# Mutants of a minibinder against a thioredoxin domain-containing protein

The target was a thioredoxin domain-containing protein from Bacillaceae.

Target sequence: MNSIKQLEQEIENKEKELMSIKQELAALRKQHPSFTVKDYTLTNTEGEKVLLSELFGEKNELIVIHNMGKSCSYCTLWADGFIGFTHHLENKAAFVLTSPDDFQTLSDFSKEREWTFKSVSTNGTTFKEDLGFKNKEGFWPGVSILLKDKDGTITHYSKAAFGPGDDYCSIWSLFELLPEGSGAWGPKHSYGE

Starting binder sequence: GSEGSDGPLADLIGEMFARHFLRPMKAIAKKDPELVKEIEDIENNLDHLLARILGQIFKKEEPKNIEDVKKAIAEARKKLEEARQ

Co-folded model of the target and the binder:
């Protein structure tokens, strides 16, 4: 009896501590100096050249997802999750997924996944390297927040890494409530027949 | 070296993936006690460089059997040795 109430209190205390740490982390990310971002020419899923500035549409804030490409099942898991949030995300800000795959590969894959958000190919550009999501070891998953002012100047405001256990895919924390957690489970493009 | 956004981000992501993949690697290797020990030693001594190497290997291809696990560990050790030269 007392052990159940003590356990519930300990869980609540840990949840409050976690929320406080997340607030501190968000504040730290915003302290990073912003910098000017080039107006890169990217390729949409129809093979058309588009400017980064055009991806903002009528918004002045853009959420940029750094996908590592079709071969990454973890990136596919993150992207699939955003399908359900597209309507909500686009009410608040512009939203785009970026992939190093060529535009044809990206187009075919986004159709296969039924992704509801815009996607662009960064193939042949330095976009991901300049924003810190590619280095000599390859591409890295995450998110950048870009801002556009009235003069059309684009600046980088904040960024975060993606990884198993992060806040950007609810599956991680949901599976940890199961008796064995996620165990040996990993995302696949499909789970059999 | 560099304290740019590139280095710390890659190190963090690499560690998140490496720690994630160590769980299924142990499950796959469970019938080979010496391999399990080797994976546990990696887990207990995981530094940023080894984590990035392991994370990159597993981002490309998830190990499916005990031979895949052995190959991934051997590749990681070779790349680690090369990086320290």
């Amino acid at each position: 009896m007392n052990s159940i109430k003590q356990l519930e209190q300990e869980i609540e205390n840990k949840e409050k501590e976690l929320m406080s740490i997340k607030q501190e982390l968000a504040a730290l990310r915003k302290q990073h100096p912003s910098f000017t971002v080039k107006d890169y020419t990217l390729t949409n899923t129809e093979g058309e050249k588009v400017l980064l500035s055009e991806l903002f549409g009528e918004k002045n804030e853009l959420i940029v997802i750094h996908n590592m490409g079709k071969s990454c099942s973890y990136c596919t898991l993150w992207a699939d999750g955003f399908i359900g949030f597209t309507h909500h995300l686009e009410n608040k800000a512009a939203f785009v997924l970026t992939s190093p795959d060529d535009f044809q590969t990206l187009s075919d894959f986004s159709k296969e996944r039924e992704w509801t958000f815009k996607s662009v190919s960064t193939n042949g550009t330095t976009f991901k390297e300049d924003l810190g999501f590619k280095n000599k070891e390859g591409f890295w998953p995450g998110v950048s927040i870009l801002l556009k002012d009235k003069d059309g100047t684009i600046t980088h405001y904040s960024k975060a890494a993606f990884g198993p256990g992060d806040d950007y895919c609810s599956i991680w924390s949901l599976f940890e409530l199961l008796p064995e957690g996620s165990g040996a489970w990993g995302p696949k493009h499909s789970y059999g027949e | 070296g560099s304290e740019g956004s590139d280095g710390p981000l890659a190190d963090l992501i690499g560690e998140m993936f490496a720690r994630h993949f160590l769980r299924p690697m142990k499950a796959i290797a469970k019938k080979d006690p010496e391999l399990v020990k080797e994976i546990e030693d990696i887990e207990n001594n995981l530094d940023h460089l080894l984590a990035r190497i392991l994370g990159q290997i597993f981002k490309k291809e998830e190990p499916k059997n005990i031979e895949d696990v052995k190959k991934a560990i051997a590749e990681a050790r070779k790349k680690l040795e090369e990086a320290r030269q």

Nothing was measured experimentally; all structures and effects on binding are computational predictions.

## 1. L9I

The L9I mutant scored level with the starting design, which remained the reference (the best design so far, and the parent of each mutant). In binder helix 1, L9 lay against target F133 and A161, and isoleucine kept both contacts. This hydrophobic patch appeared to accept either branching pattern.

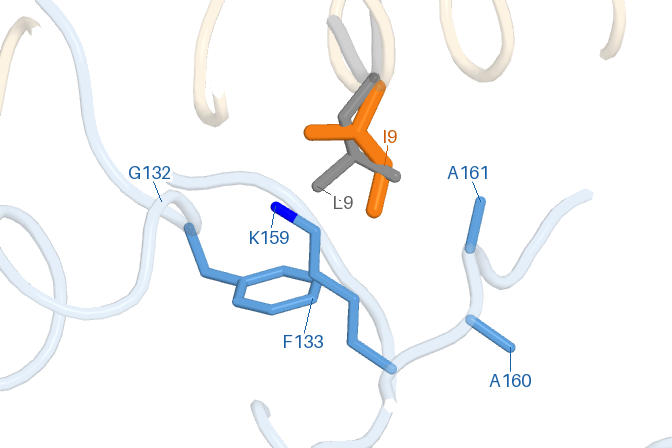
L9I beside target F133 and A161, with the old side chain in gray, the new one in orange and target residues in blue. The close-ups each come from a single predicted structure, whose polar contacts are dashed; only those that persist from model to model count as bonds in the text.

## 2. L9Y+I13L+F21D

Combining L9Y+I13L+F21D in helix 1 gave a mutant that scored below the reference. Binder L9 had touched target F133 and A161, binder I13 had met target W140, P141 and A161, and binder F21 had rested on target Y74. The mutant could not be placed reliably. Putting a carboxylate where two aromatic rings had met was plausibly costly, but the three effects could not be separated.

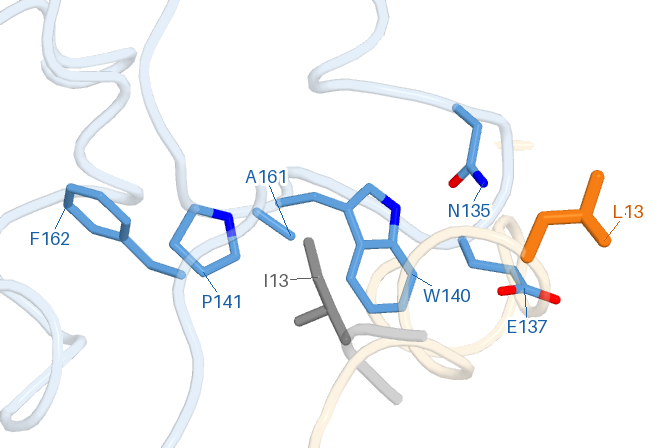
I13L near target W140, P141 and A161, with the mutant superimposed on the reference pose.

## 3. I13V+F17R+R23D

I13V+F17R+R23D scored below the reference, and its binding mode was uncertain. Valine shortened the side chain facing target W140 and P141, while arginine put a charge where binder F17 had nestled among target Y74, W78 and P164. Binder R23 had formed a salt bridge with target E176 and a hydrogen bond to target S182, so aspartate might repel the former. Any of these changes could have contributed.

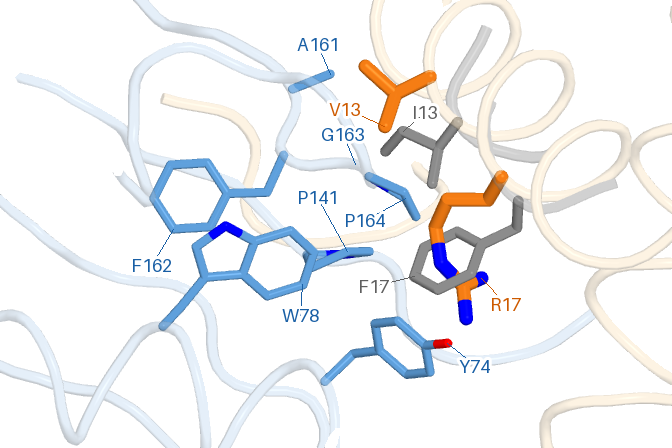
F17R and I13V near target Y74, W78, P141 and P164, with the mutant overlaid on the reference pose.

## 4. I13M

On its own, I13M scored below the reference. No dependable arrangement replaced the contacts of binder I13 with target W140, P141 and A161. Methionine is longer and more flexible than isoleucine, which suggested that this site preferred a compact side chain.

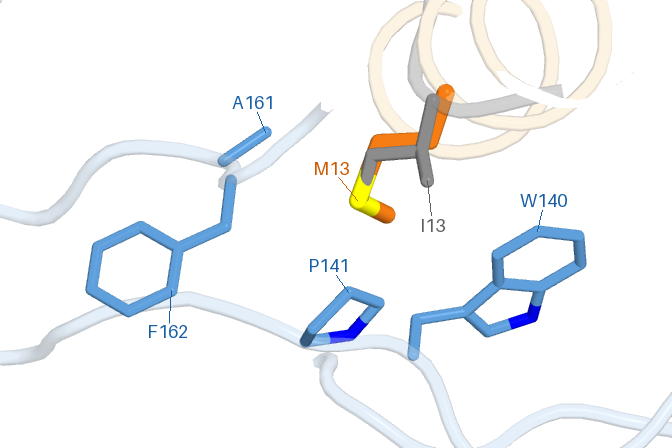
I13M among target W140, P141, A161 and F162.

## 5. F17I

With F17I, the binder scored below the reference. The phenyl ring had contacted target Y74, W78 and P164, whereas the mutant had no well-defined position on the target. Isoleucine retained hydrophobicity but probably lacked the reach and flat face that suit aromatic and proline neighbors.

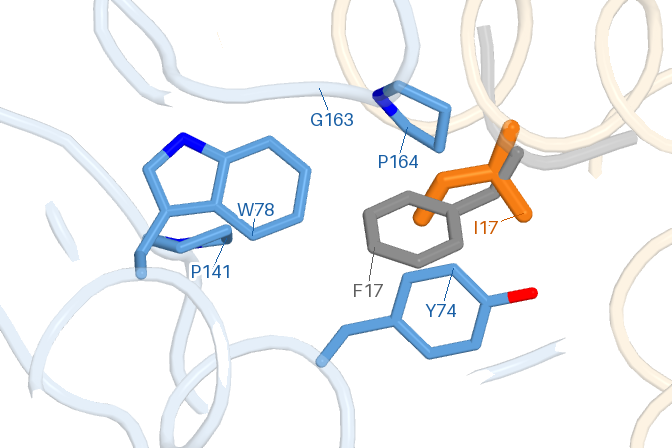
F17I facing target Y74, W78 and P164.

## 6. F17L

The F17L mutant scored below the reference. Its placement was too uncertain to show whether leucine reached target Y74, W78 or P164. Because leucine is well suited to helices, the missing aromatic ring was a likelier explanation for both aliphatic mutants than a destabilized helix.

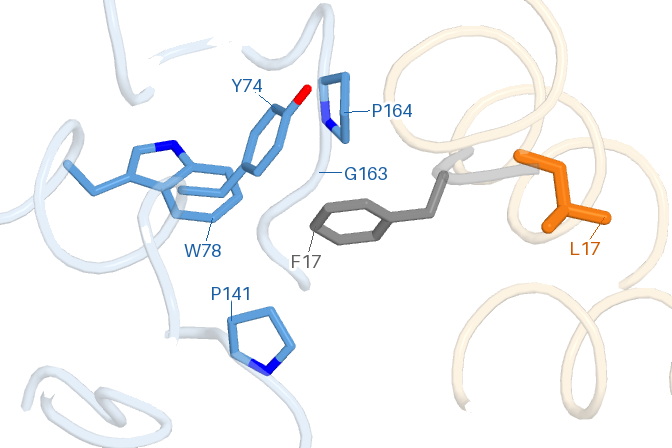
F17L near target Y74, W78 and P164, with the mutant superimposed on the reference pose.

## 7. G7D

G7D scored above the reference and was carried forward. Binder G7, in the loop before helix 1, had made no persistent contact, whereas aspartate formed a hydrogen bond to target N135. A carboxylate readily accepts such a bond from an asparagine amide, and this may have helped tether the loop.

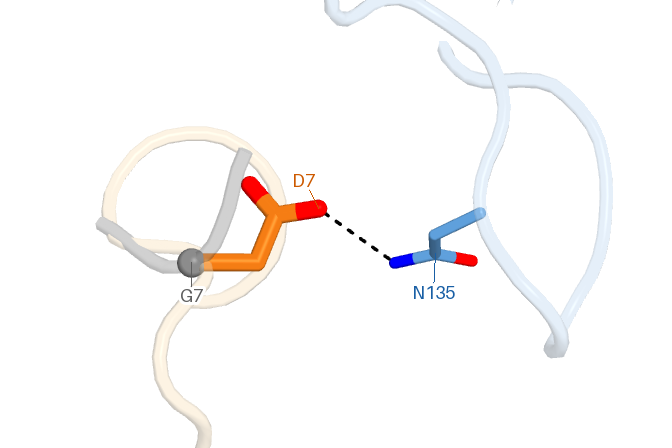
G7D next to target N135.

## 8. I13P

Introducing I13P produced a mutant that scored far below the reference. The contacts of binder I13 with target W140, P141 and A161 gave way to a complex that could not be modelled with confidence. Proline lacks the backbone NH needed for helical hydrogen bonding, so it probably distorted helix 1 as well as altering the packing.

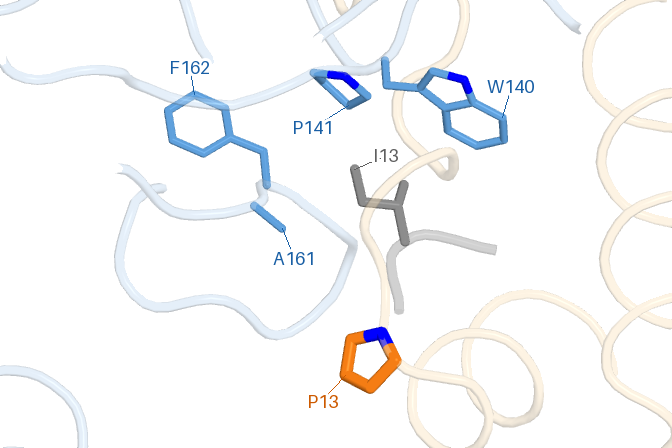
I13P near target W140, P141 and A161, with the mutant overlaid on the reference pose.

## 9. L9M

L9M scored on a par with the reference and was not retained. Methionine covered target F133 and A161, as leucine and isoleucine had. Binder position 9 therefore seemed tolerant of shape among medium-sized hydrophobic residues.

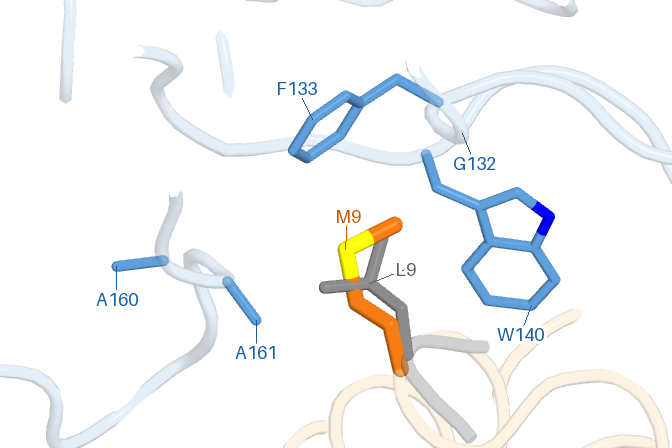
L9M alongside target F133 and A161.

## 10. G55Y

The G55Y mutant scored above the reference and replaced it. Glycine at this position in binder helix 3 had no stable partner, but tyrosine reached target W140. Additional burial of the broad indole ring, already contacted by binder helix 1, likely outweighed a lost contact between binder M16 and target P164.

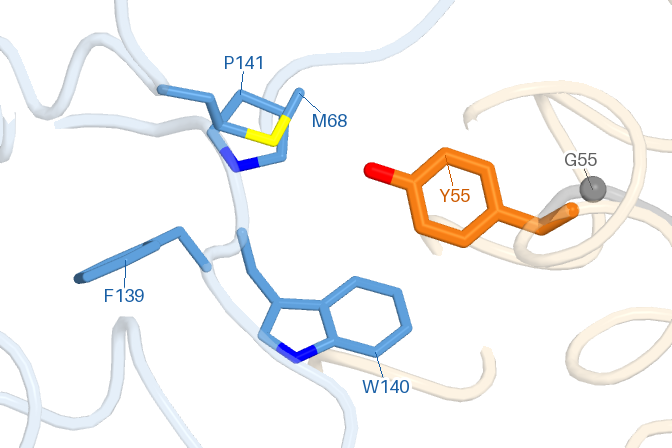
G55Y with target M68, F139, W140 and P141.

## 11. P24M

P24M scored above the reference and was kept. Both side chains touched target A184, but contacts shifted along helix 1: binder M16, H20 and A27 gained target A161, W172 and G183, respectively. Meanwhile, binder F17 lost target W78, and binder R23 lost its hydrogen bond to target S182. Removing a proline from within the helix may have let it settle more favorably along the surface.

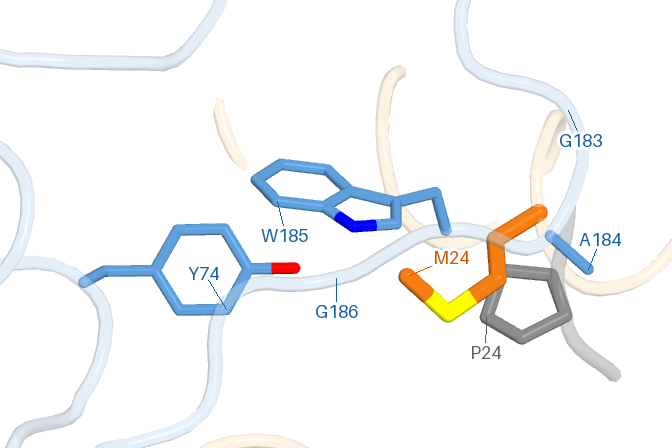
P24M near target G183, A184 and W185.

## 12. L12Q

With L12Q, the binder scored about the same as the reference, so leucine was retained. Either residue in helix 1 lay against target A161. The methylene groups of glutamine may have sufficed for this small contact.

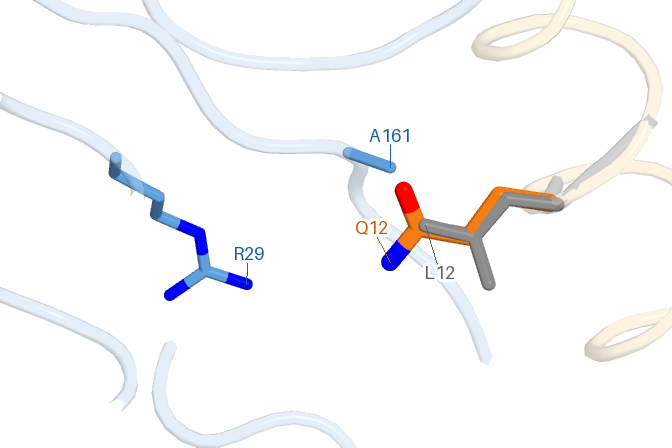
L12Q with target R29 and A161.

## 13. G1Y

G1Y scored level with the reference and was set aside. Neither residue at the binder's N terminus engaged the target consistently, so the added ring apparently had nothing to bury. Elsewhere, binder I28 lost contact with target A184 at no evident cost.

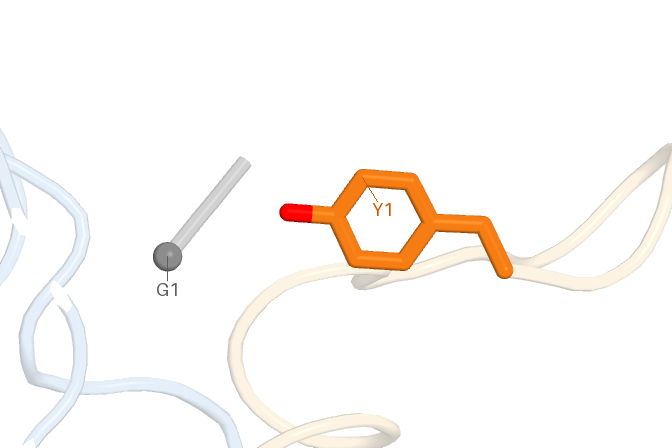
G1Y with the earlier binder superimposed on the new pose and no target residue near enough to draw.

## 14. G4F+I13T+Q56R

The triple mutant G4F+I13T+Q56R scored above the reference, and all three mutations were carried forward. In the N-terminal loop, binder F4 lay against target E137, where glycine had made no lasting contact. Nearby, binder S5 gained a hydrogen bond to target N135, and the backbone of binder S2 gained one to target K136.

Binder T13 preserved the packing on target W140 and P141 and added a hydrogen bond to the backbone of target F162, consistent with threonine being branched like isoleucine but bearing a hydroxyl. In helix 3, binder Q56 had only grazed target E137 and W140, whereas arginine formed a salt bridge with that glutamate. Each change was plausibly helpful, but none was tested alone.

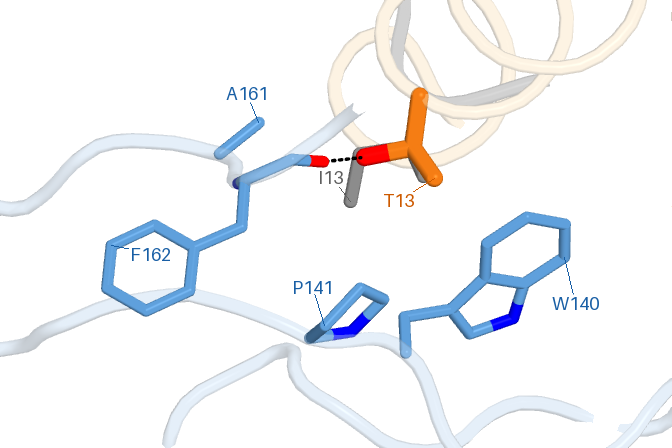
I13T among target W140, P141, A161 and F162.

## 15. L9M+F17P+R56K

L9M+F17P+R56K scored far below the reference. Binder F17 had spanned target Y74, W78, G163 and P164, of which proline merely brushed the last. Binder residue 9 moved from target F133 and A161 to target G132 and K159, and binder K56 touched target E137 without a salt bridge. Binder F4 and S5 also lost their respective contacts with target E137 and N135.

Since L9M had been neutral earlier, F17P was the likeliest cause, as it both removed the aromatic ring and put proline into helix 1. A contribution from R56K could not be excluded.

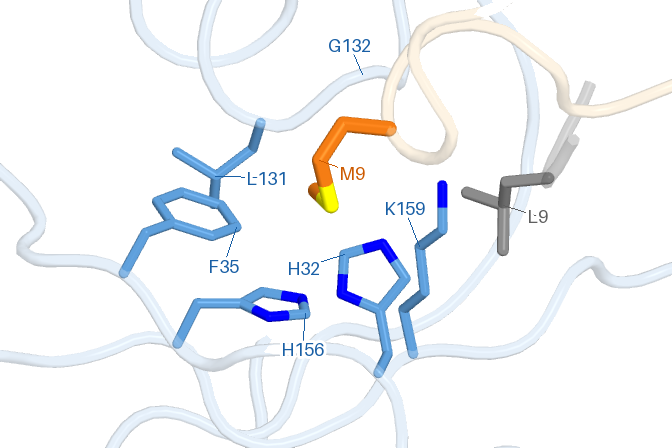
L9M near target G132 and K159, with the earlier binder overlaid on the new pose.

## 16. K59M

The K59M mutant scored comparably to the reference and was not adopted. Lysine in binder helix 3 had skimmed target F139, and methionine made similarly marginal contact with target M68 and C72, suggesting a peripheral position. Binder M16 gained contact with target F162, while binder F17 lost target W78.

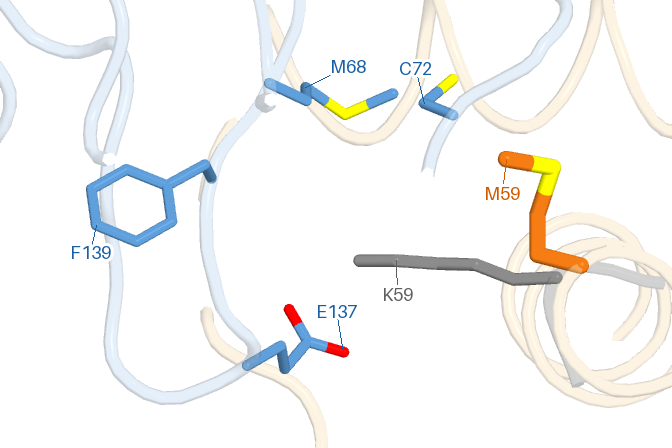
K59M near target M68, C72 and F139.

## Final design and interface preferences

The best design was mutant 14, which carried G4F+G7D+I13T+P24M+G55Y+Q56R relative to the start. It scored far above the starting design, and its interface was predicted with confidence.

Final binder sequence: GSEFSDDPLADLTGEMFARHFLRMMKAIAKKDPELVKEIEDIENNLDHLLARILYRIFKKEEPKNIEDVKKAIAEARKKLEEARQ

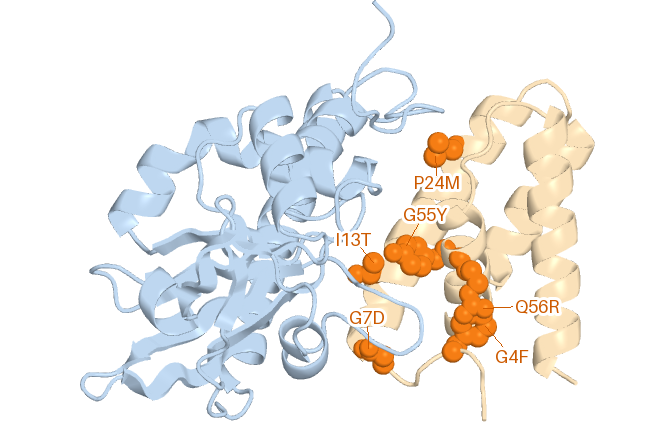
The final complex, with the target in pale blue, the binder in pale orange and side chains that differ from the start as orange spheres.

The predictions favored an interface built on an uninterrupted binder helix 1. They preferred an aromatic ring at position 17 against target Y74, W78 and P164, and a compact, branched residue at position 13 against target W140 and P141, where threonine could also bond to the target backbone. Position 9 accepted leucine, isoleucine or methionine beside target F133 and A161, and methionine was preferred to proline at position 24.

Around this core, the models favored aspartate at binder position 7 for hydrogen bonding to target N135, and tyrosine at position 55 for covering target W140. Binder F4 and R56, both facing target E137, were supported only as a group with binder T13. The substitutions tried at binder positions 1, 12 and 59 made little difference. For predicted binding, the changes to avoid were proline within helix 1, methionine at position 13 and aliphatic replacements for binder F17. Evidence from combined mutations also argued, less firmly, against charges at binder positions 17 and 21 and an acidic residue opposite target E176.